The surface that this binder covers on the ATP-dependent DNA helicase RecG from Georgenia is built from strands and loops. The strands contribute mostly hydrophobic side chains, while the loops mix arginines with glycines, prolines and a tyrosine.

The target sequence, which may be a single domain of the protein, is: MAEAPSRRRTRVVGVLVAVTYRPSGSPVGLVGRLTDGRTEVDLVWLGRREIPGIAPGRRLVAEGVVYTGGLRPTIFNPAYRLLREDS

The starting design, a helical minibinder of 94 residues, is: SKEVKRLKKTVKELLKVLEKAEKELKKRGIVFEEVGFMKNLAKFAINELGDPEDIKNAIENLKAFIKGLLKNLKGDKKVYKKLLKEFEKIVKNN

Folding the sequences together gives this model.
């Protein structure tokens, strides 16, 4: 099984440092910026404005194909899982 | 490979519909910066991706985006129906 086909799917872990809701009518509902302290990845949800649990300060694991053609690495419609808060 | 070529052809067809929709929206003063991102996603899938599953993911993202984008043209019934028909033909054949 060639590993090159699966290299583009990436699992990233970090904290949401920004959450931006796009204007009504935009095909993009929500953009979240995820950081691990060194790098940033944009999480972009298409067609949805309500993404359960997504808020600044939340830790999460996101998975999907990373696209590098823009300003920042971006994952569209990621699979995600919120991580437990320590308080 | 044959599947990769087919999938990239689908991406090219979706990119054309995206560009047509963008043009029609611009005539109406409607600009979403995300259209540029999605055009770059399409070009990236055509030029850089080689794994069929990654290209299928790009197709799914393009389909969802274009479907949402076309809703902004519903006020022009003729243009909306024309582009929706083109979009649905691509989806049906793939």
């Amino acid at each position: 099984m060639a590993e090159a086909p699966s290299r583009r799917r990436t699992r990233v872990v970090g904290v949401l440092v920004a959450v931006t809701y796009r204007p009504s009518g935009s095909p993009v509902g929500l953009v979240g910026r995820l950081t691990d302290g060194r790098t940033e990845v944009d999480l972009v949800w298409l067609g949805r404005r309500e993404i359960p649990g997504i808020a600044p300060g939340r830790r999460l694991v996101a998975e999907g194909v990373v696209y590098t053609g823009g300003l920042r690495p971006t994952i569209f419609n990621p699979a995600y899982r919120l991580l437990r808060e320590d308080s | 490979s044959k599947e990769v070529k087919r999938l990239k052809k689908t991406v090219k067809e979706l990119l054309k519909v995206l560009e047509k929709a963008e043009k029609e929206l611009k005539k109406r003063g409607i600009v979403f910066e995300e259209v540029g991102f999605m055009k770059n996603l399409a070009k990236f899938a055509i030029n850089e991706l080689g794994d069929p599953e990654d290209i299928k993911n790009a197709i799914e993202n393009l389909k969802a985006f274009i479907k949402g984008l076309l809703k902004n043209l519903k006020g022009d019934k003729k243009v909306y129906k024309k582009l929706l028909k083109e979009f649905e033909k691509i989806v049906k054949n793939n």

All structures and binding effects described here are computed predictions rather than measurements. Each mutation is made in the best binder so far, called the incumbent, and is carried forward only if the mutant scores above it.

L69A, in helix 3 of the binder, is predicted to weaken binding. Alanine offers less hydrophobic surface than leucine, but neither the starting design nor this mutant can be placed reliably on the target, so no contact explains the result.

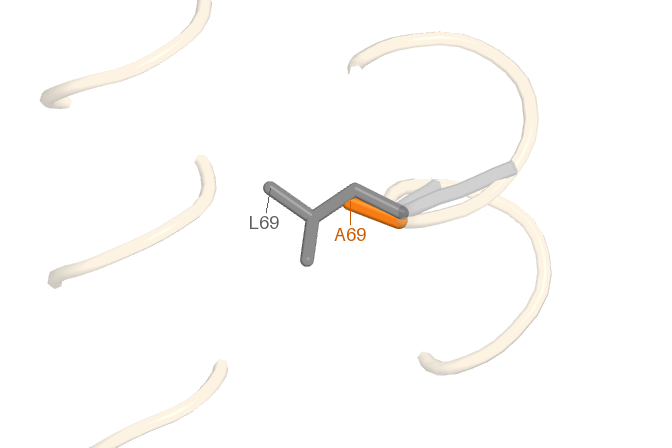
L69A, with the old binder laid onto the new pose, the old side chain gray and the new one orange; target residues, blue in other close-ups, are too distant to draw. Dashes in these pictures mark polar contacts in a single prediction; the discussion ignores those that don't recur across predictions.

N72Q, also in helix 3, scores below the incumbent. The amide is kept and moved outward by one methylene, but with the binding mode still uncertain, the cause is unclear.

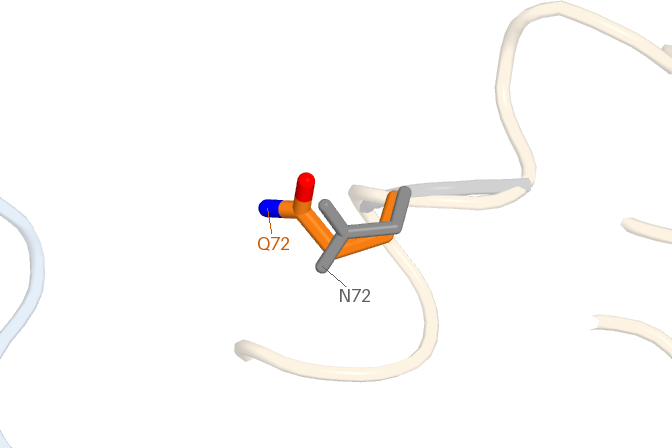
N72Q, with the old binder laid onto the new pose and no target residue near enough to draw.

With E34W, in helix 2, predicted affinity is essentially unchanged. The mutant does adopt a defined pose, its indole lying against the target's Val28, Val31, Val44 and Phe76. This hydrophobic contact brings no net advantage, and the binder keeps Glu34.

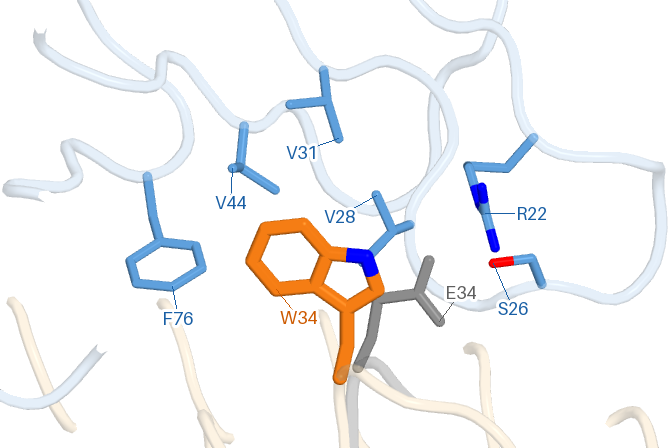
E34W among target residues Arg22, Ser26, Val28, Val31, Val44 and Phe76.

Predicted affinity falls with A58I, in helix 3. A bulky, branched side chain replaces a methyl group, though without a dependable pose for either design, crowding is only a conjecture.

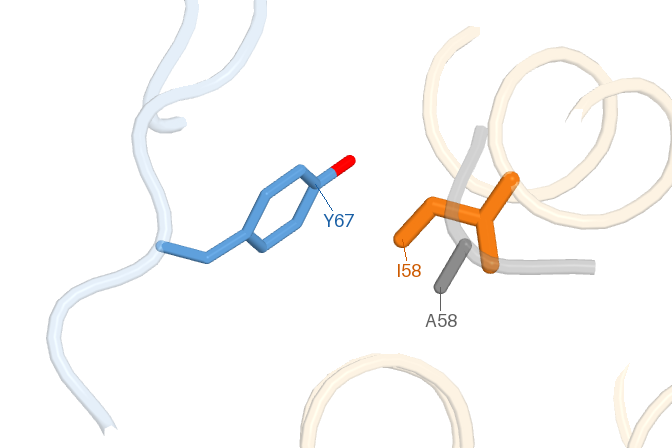
A58I beside the target's Tyr67.

F32H, in a binder loop, is predicted to weaken binding. The ring becomes smaller and more polar, but the complex remains too uncertain to show why that matters.

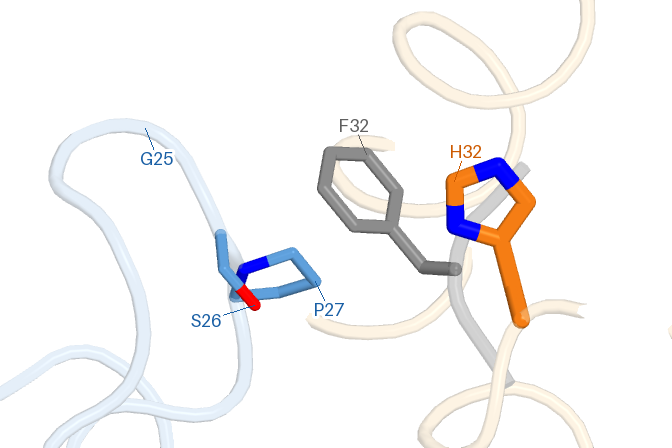
F32H with target residues Gly25, Ser26 and Pro27.

N57H, in helix 3, scores below the starting design, which is still the incumbent. Exchanging the amide for an imidazole leaves the placement unresolved, with no contacts to interpret.

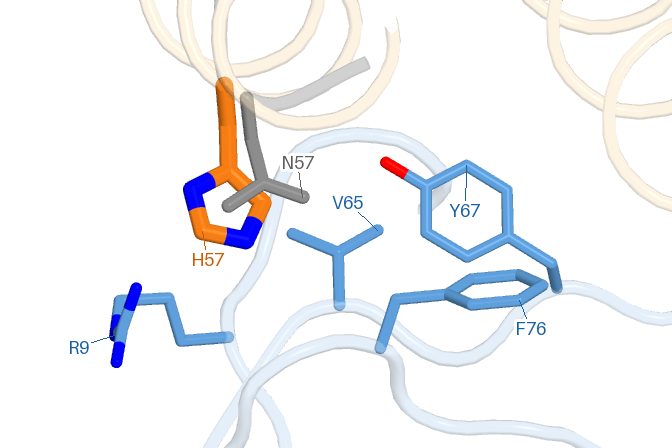
N57H with target residues Arg9, Val65, Tyr67 and Phe76.

F44E, in helix 2, is predicted to strengthen binding greatly, and this mutant becomes the incumbent. The binder now has a well-defined pose. Its Glu44 forms a salt bridge with the target's Arg8, rests against Tyr67 and Thr68, and hydrogen-bonds to the Thr68 side chain and the backbone of Thr68 and Gly69. A site that presents a positive charge beside several hydrogen-bond donors suits a carboxylate, and a phenyl ring can accept none of those bonds in the same way, which probably explains the gain.

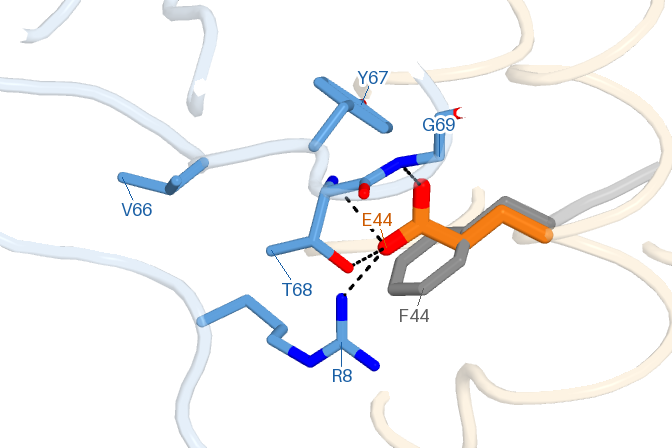
F44E with target residues Arg8, Val66, Tyr67, Thr68 and Gly69.

N57E scores about level with the new incumbent and is not kept. The binder's Asn57 touches the target's Val65 and hydrogen-bonds to Tyr67. Glutamate keeps the Val65 contact and trades the Tyr67 bond for a salt bridge to target Arg9 and a bond to the Val65 backbone. Elsewhere, binder Asp51 pairs with target Arg7, while binder Ala58 loses its hold on Tyr67. Gains and losses appear to cancel.

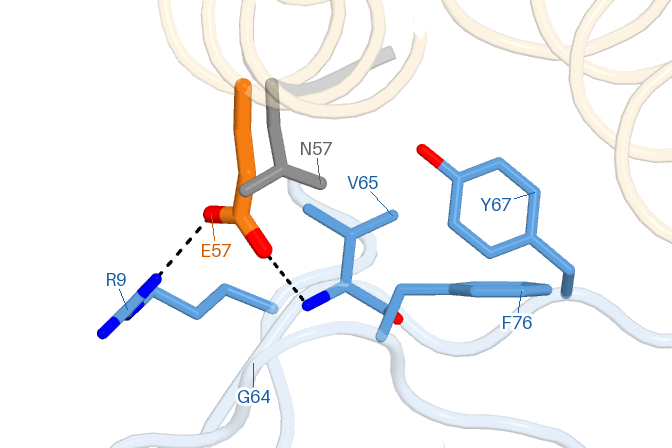
N57E with target residues Arg9, Gly64, Val65, Tyr67 and Phe76.

Predicted affinity falls sharply with N72T. The binder's Asn72 hydrogen-bonds to the backbone of target Gly25, which the shorter threonine only grazes. Binder Phe32 and Leu69 also lose their contacts with target Gly25 and Pro27, respectively. An amide of just this reach may fasten the binder to that loop, a reading consistent with the earlier result for glutamine.

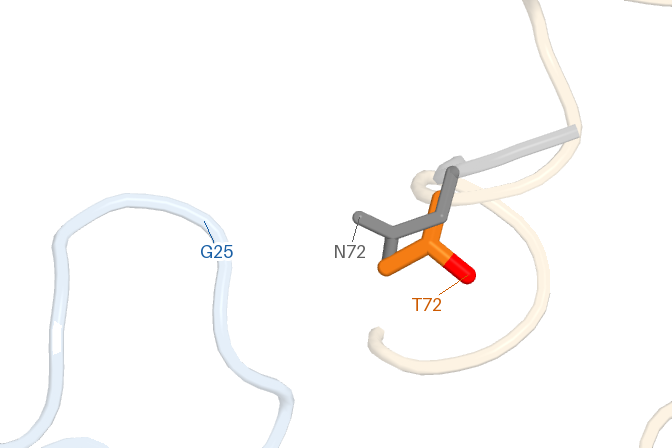
N72T beside the target's Gly25.

L49Y, in a binder loop, scores far below the incumbent. Tyrosine lies against the target's Arg8 as leucine does, but binder Glu44 loses both its salt bridge to that arginine and its packing against target Tyr67. The larger ring seems to do its harm indirectly, by disturbing a neighbouring interaction.

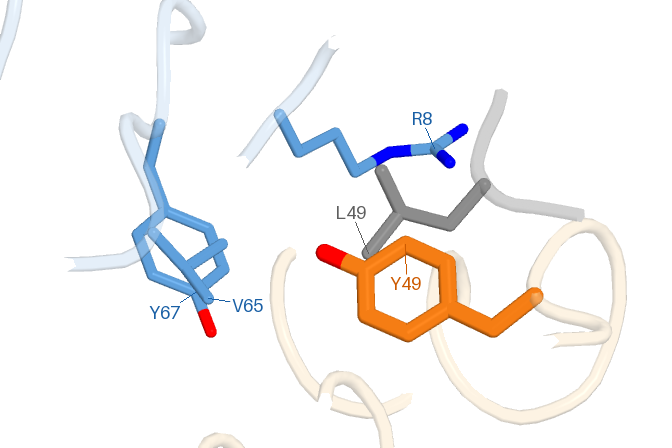
L49Y with target residues Arg8, Val65 and Tyr67.

N61E, in helix 3, is predicted to weaken binding severely. The binder's Asn61 sits against the target's Phe76, whereas the mutant docks differently, with glutamate against target Val65. The cost of burying a charge beside a hydrophobic ring may drive the rearrangement.

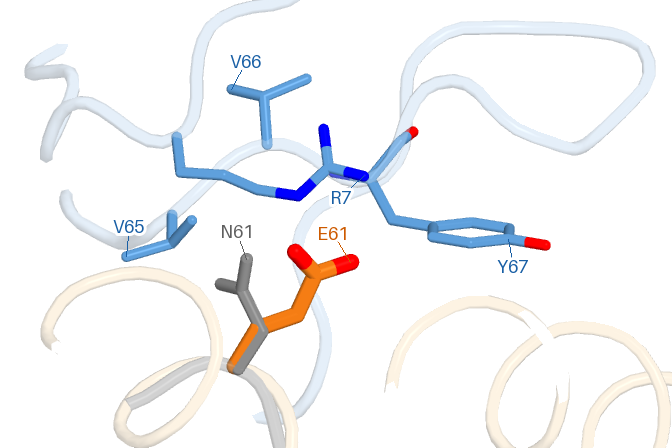
N61E, with the old binder laid onto the new pose, near target residues Arg7, Val65, Val66 and Tyr67.

With E34D, predicted affinity rises, and the mutation joins F44E in the incumbent. Aspartate preserves glutamate's salt bridge to the target's Arg22 and its contact with Val28, and now also packs against the arginine. The shorter acid plausibly makes a snugger ion pair. Tryptophan was neutral here, although in a design that lacked Glu44.

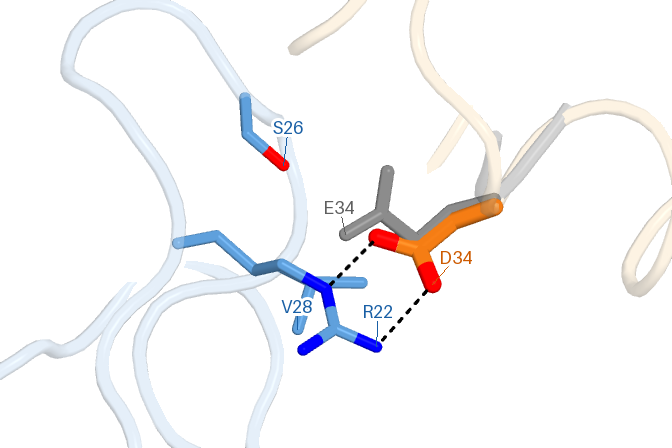
E34D with target residues Arg22, Ser26 and Val28.

F37K, in helix 2, scores far below the incumbent. The binder's Phe37 lies across the target's Tyr67, Gly69, Gly70, Thr74 and Phe76, and with lysine no reliable pose remains. A positive charge is probably ill suited to this uncharged, partly aromatic patch on a surface already rich in arginine.

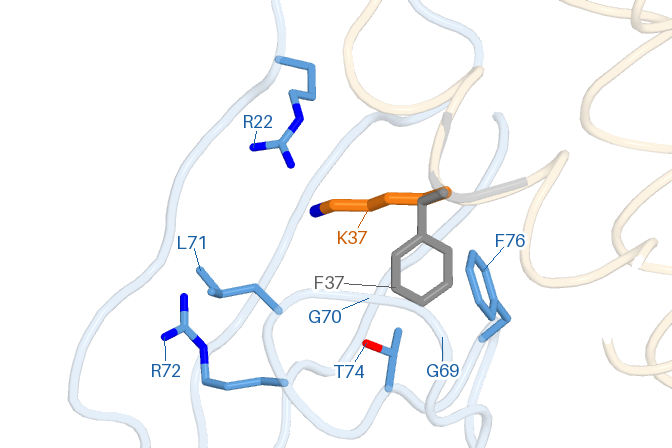
F37K, laid onto the earlier design's pose, with target residues including Arg22, Gly69, Gly70, Thr74 and Phe76.

F37L, at the same position, is predicted to strengthen binding and is carried forward. Of phenylalanine's partners, leucine retains only the target's Phe76, but packing appears elsewhere: binder Phe32 against target Pro27, binder Glu33 against target Arg22, and binder Glu44 against target Thr68. A smaller side chain that is still hydrophobic may let the rest of the interface settle, so a residue's own contacts can be a poor guide to its worth.

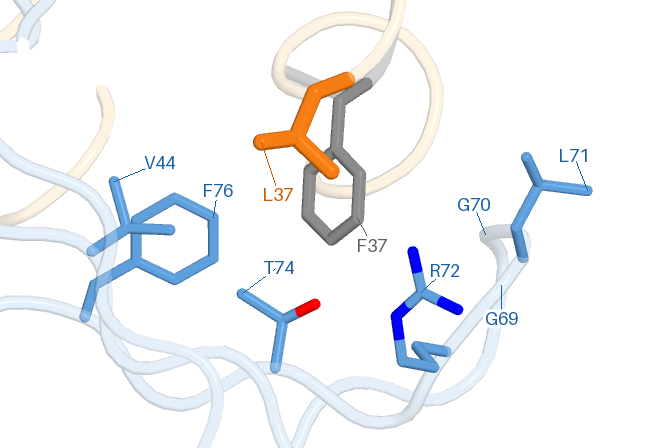
F37L with target residues including Val44, Gly69, Gly70, Thr74 and Phe76.

Predicted affinity falls steeply with E44F, which restores the starting residue. The ring still touches the target's Tyr67, Thr68 and Gly69, but the hydrogen bonds and the salt bridge to Arg8 are gone. New contacts from binder Asp51 and Asp54 to target Arg7 do not compensate, suggesting that filling this site is no substitute for satisfying its polar groups.

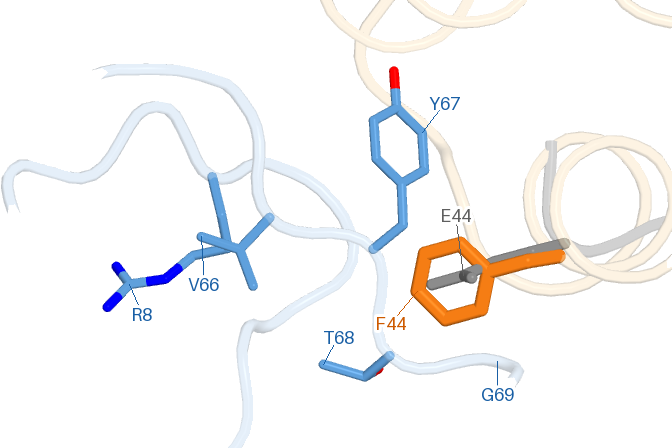
E44F with target residues Arg8, Val66, Tyr67, Thr68 and Gly69.

E44D scores below the incumbent. Aspartate carries the same charge as glutamate, yet keeps only the hydrogen bond to the backbone of target Thr68. It appears too short to engage that loop and Arg8 together, so the shortening that helps at binder position 34 is a handicap here.

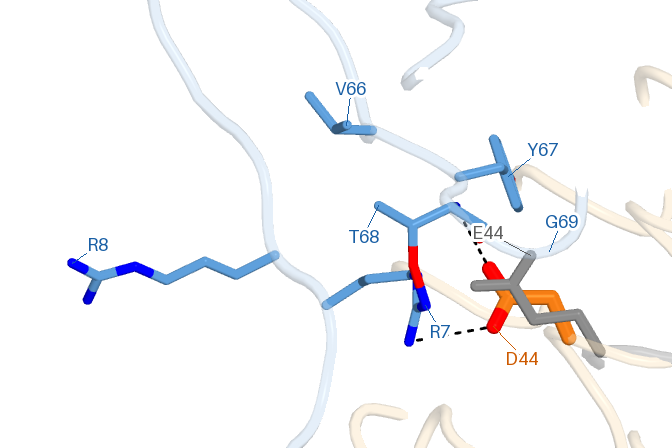
E44D with target residues Arg7, Arg8, Val66, Tyr67, Thr68 and Gly69.

A58G is predicted to weaken binding greatly. The binder's Ala58 nestles against the target's Tyr67 and hydrogen-bonds to it through its own backbone, while the glycine mutant cannot be placed with confidence. Removing the methyl group probably costs both packing and helix stability. Since isoleucine also fared worse in the starting design, the position seems to suit a small side chain.

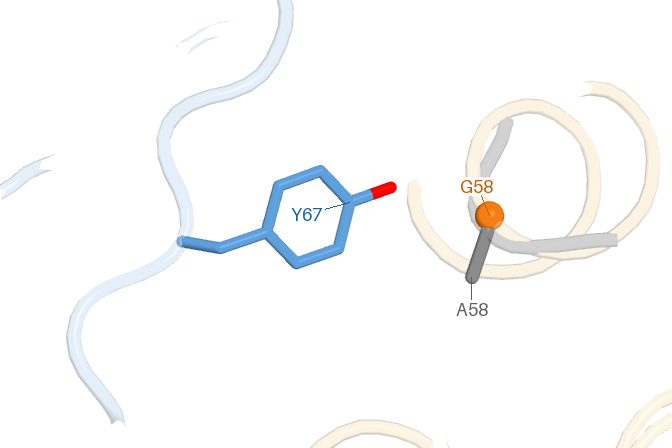
A58G, laid onto the earlier design's pose, beside the target's Tyr67.

E44Y scores far below the incumbent. Glutamate's network with the target's Arg8, Thr68 and Gly69 gives way to an ill-defined complex. A hydroxyl on a bulky, neutral ring apparently cannot stand in for the carboxylate, in keeping with the result for phenylalanine.

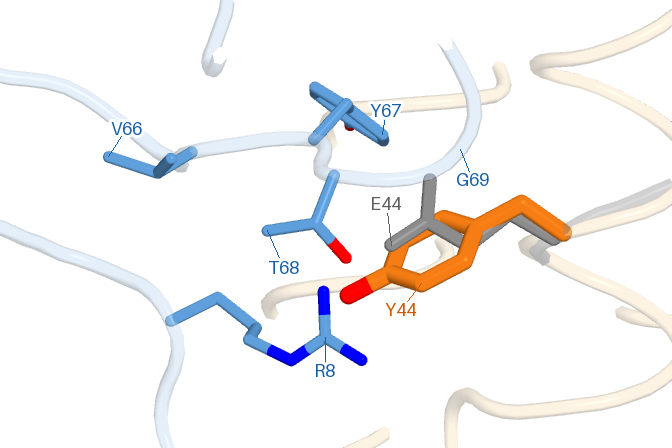
E44Y, laid onto the earlier design's pose, with target residues Arg8, Val66, Tyr67, Thr68 and Gly69.

With N57L, predicted affinity falls. Leucine cannot make asparagine's hydrogen bond to the target's Tyr67 and only brushes Arg9 and Val65. Binder Asp54 gains a salt bridge to target Arg9 but stops packing against Arg8, and binder Phe32 leaves target Pro27. A well-placed hydrogen bond seems to matter here, since asparagine and glutamate each make one, although the earlier, less interpretable histidine mutant suggests that polarity alone is not enough.

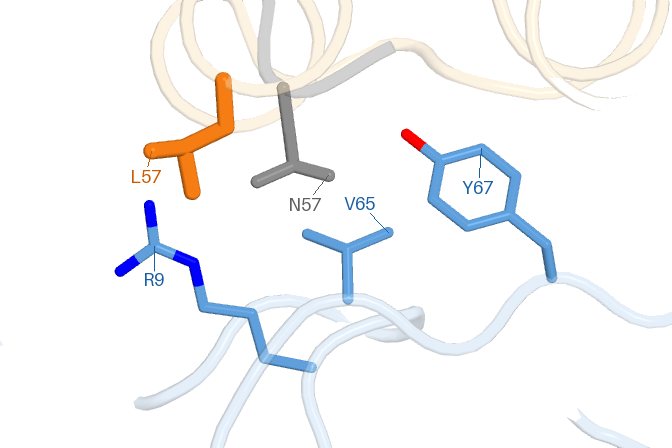
N57L with target residues Arg9, Val65 and Tyr67.

The best design of the series combines E34D, F37L and F44E. It scores far above the starting design, and its interface is predicted with confidence.

Its sequence is: SKEVKRLKKTVKELLKVLEKAEKELKKRGIVFEDVGLMKNLAKEAINELGDPEDIKNAIENLKAFIKGLLKNLKGDKKVYKKLLKEFEKIVKNN

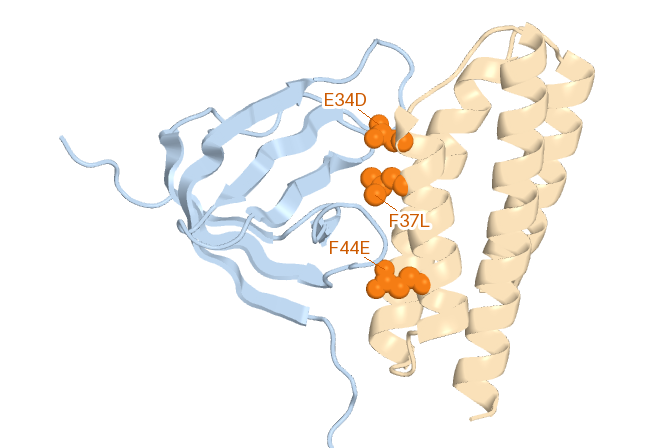
The whole final complex, with the target pale blue, the binder pale orange and the side chains changed by E34D, F37L and F44E as orange spheres.

The predictions favor, above all, glutamate at binder position 44, with the charge and reach to join the target's Arg8 to its Thr68 and Gly69 loop. They prefer the shorter aspartate at position 34, facing target Arg22, and a moderately sized hydrophobic residue, leucine, at position 37. There it meets target Phe76 alongside the binder's Met38, Leu41 and Asn61. Along helix 3, they favor a hydrogen-bonding asparagine at 57, where glutamate is tolerated, and alanine at 58, both directed at target Tyr67. The target loop from Gly25 to Pro27 is best served, among the residues tried, by the binder's hydrophobic Phe32 and Leu69 together with the amide of Asn72.

On the same computed evidence, a binder should avoid aromatic rings or a shortened acid at 44, lysine at 37, glutamate at 61, tyrosine in place of Leu49, leucine or histidine at 57, glycine or a bulky residue at 58, and threonine or glutamine at 72.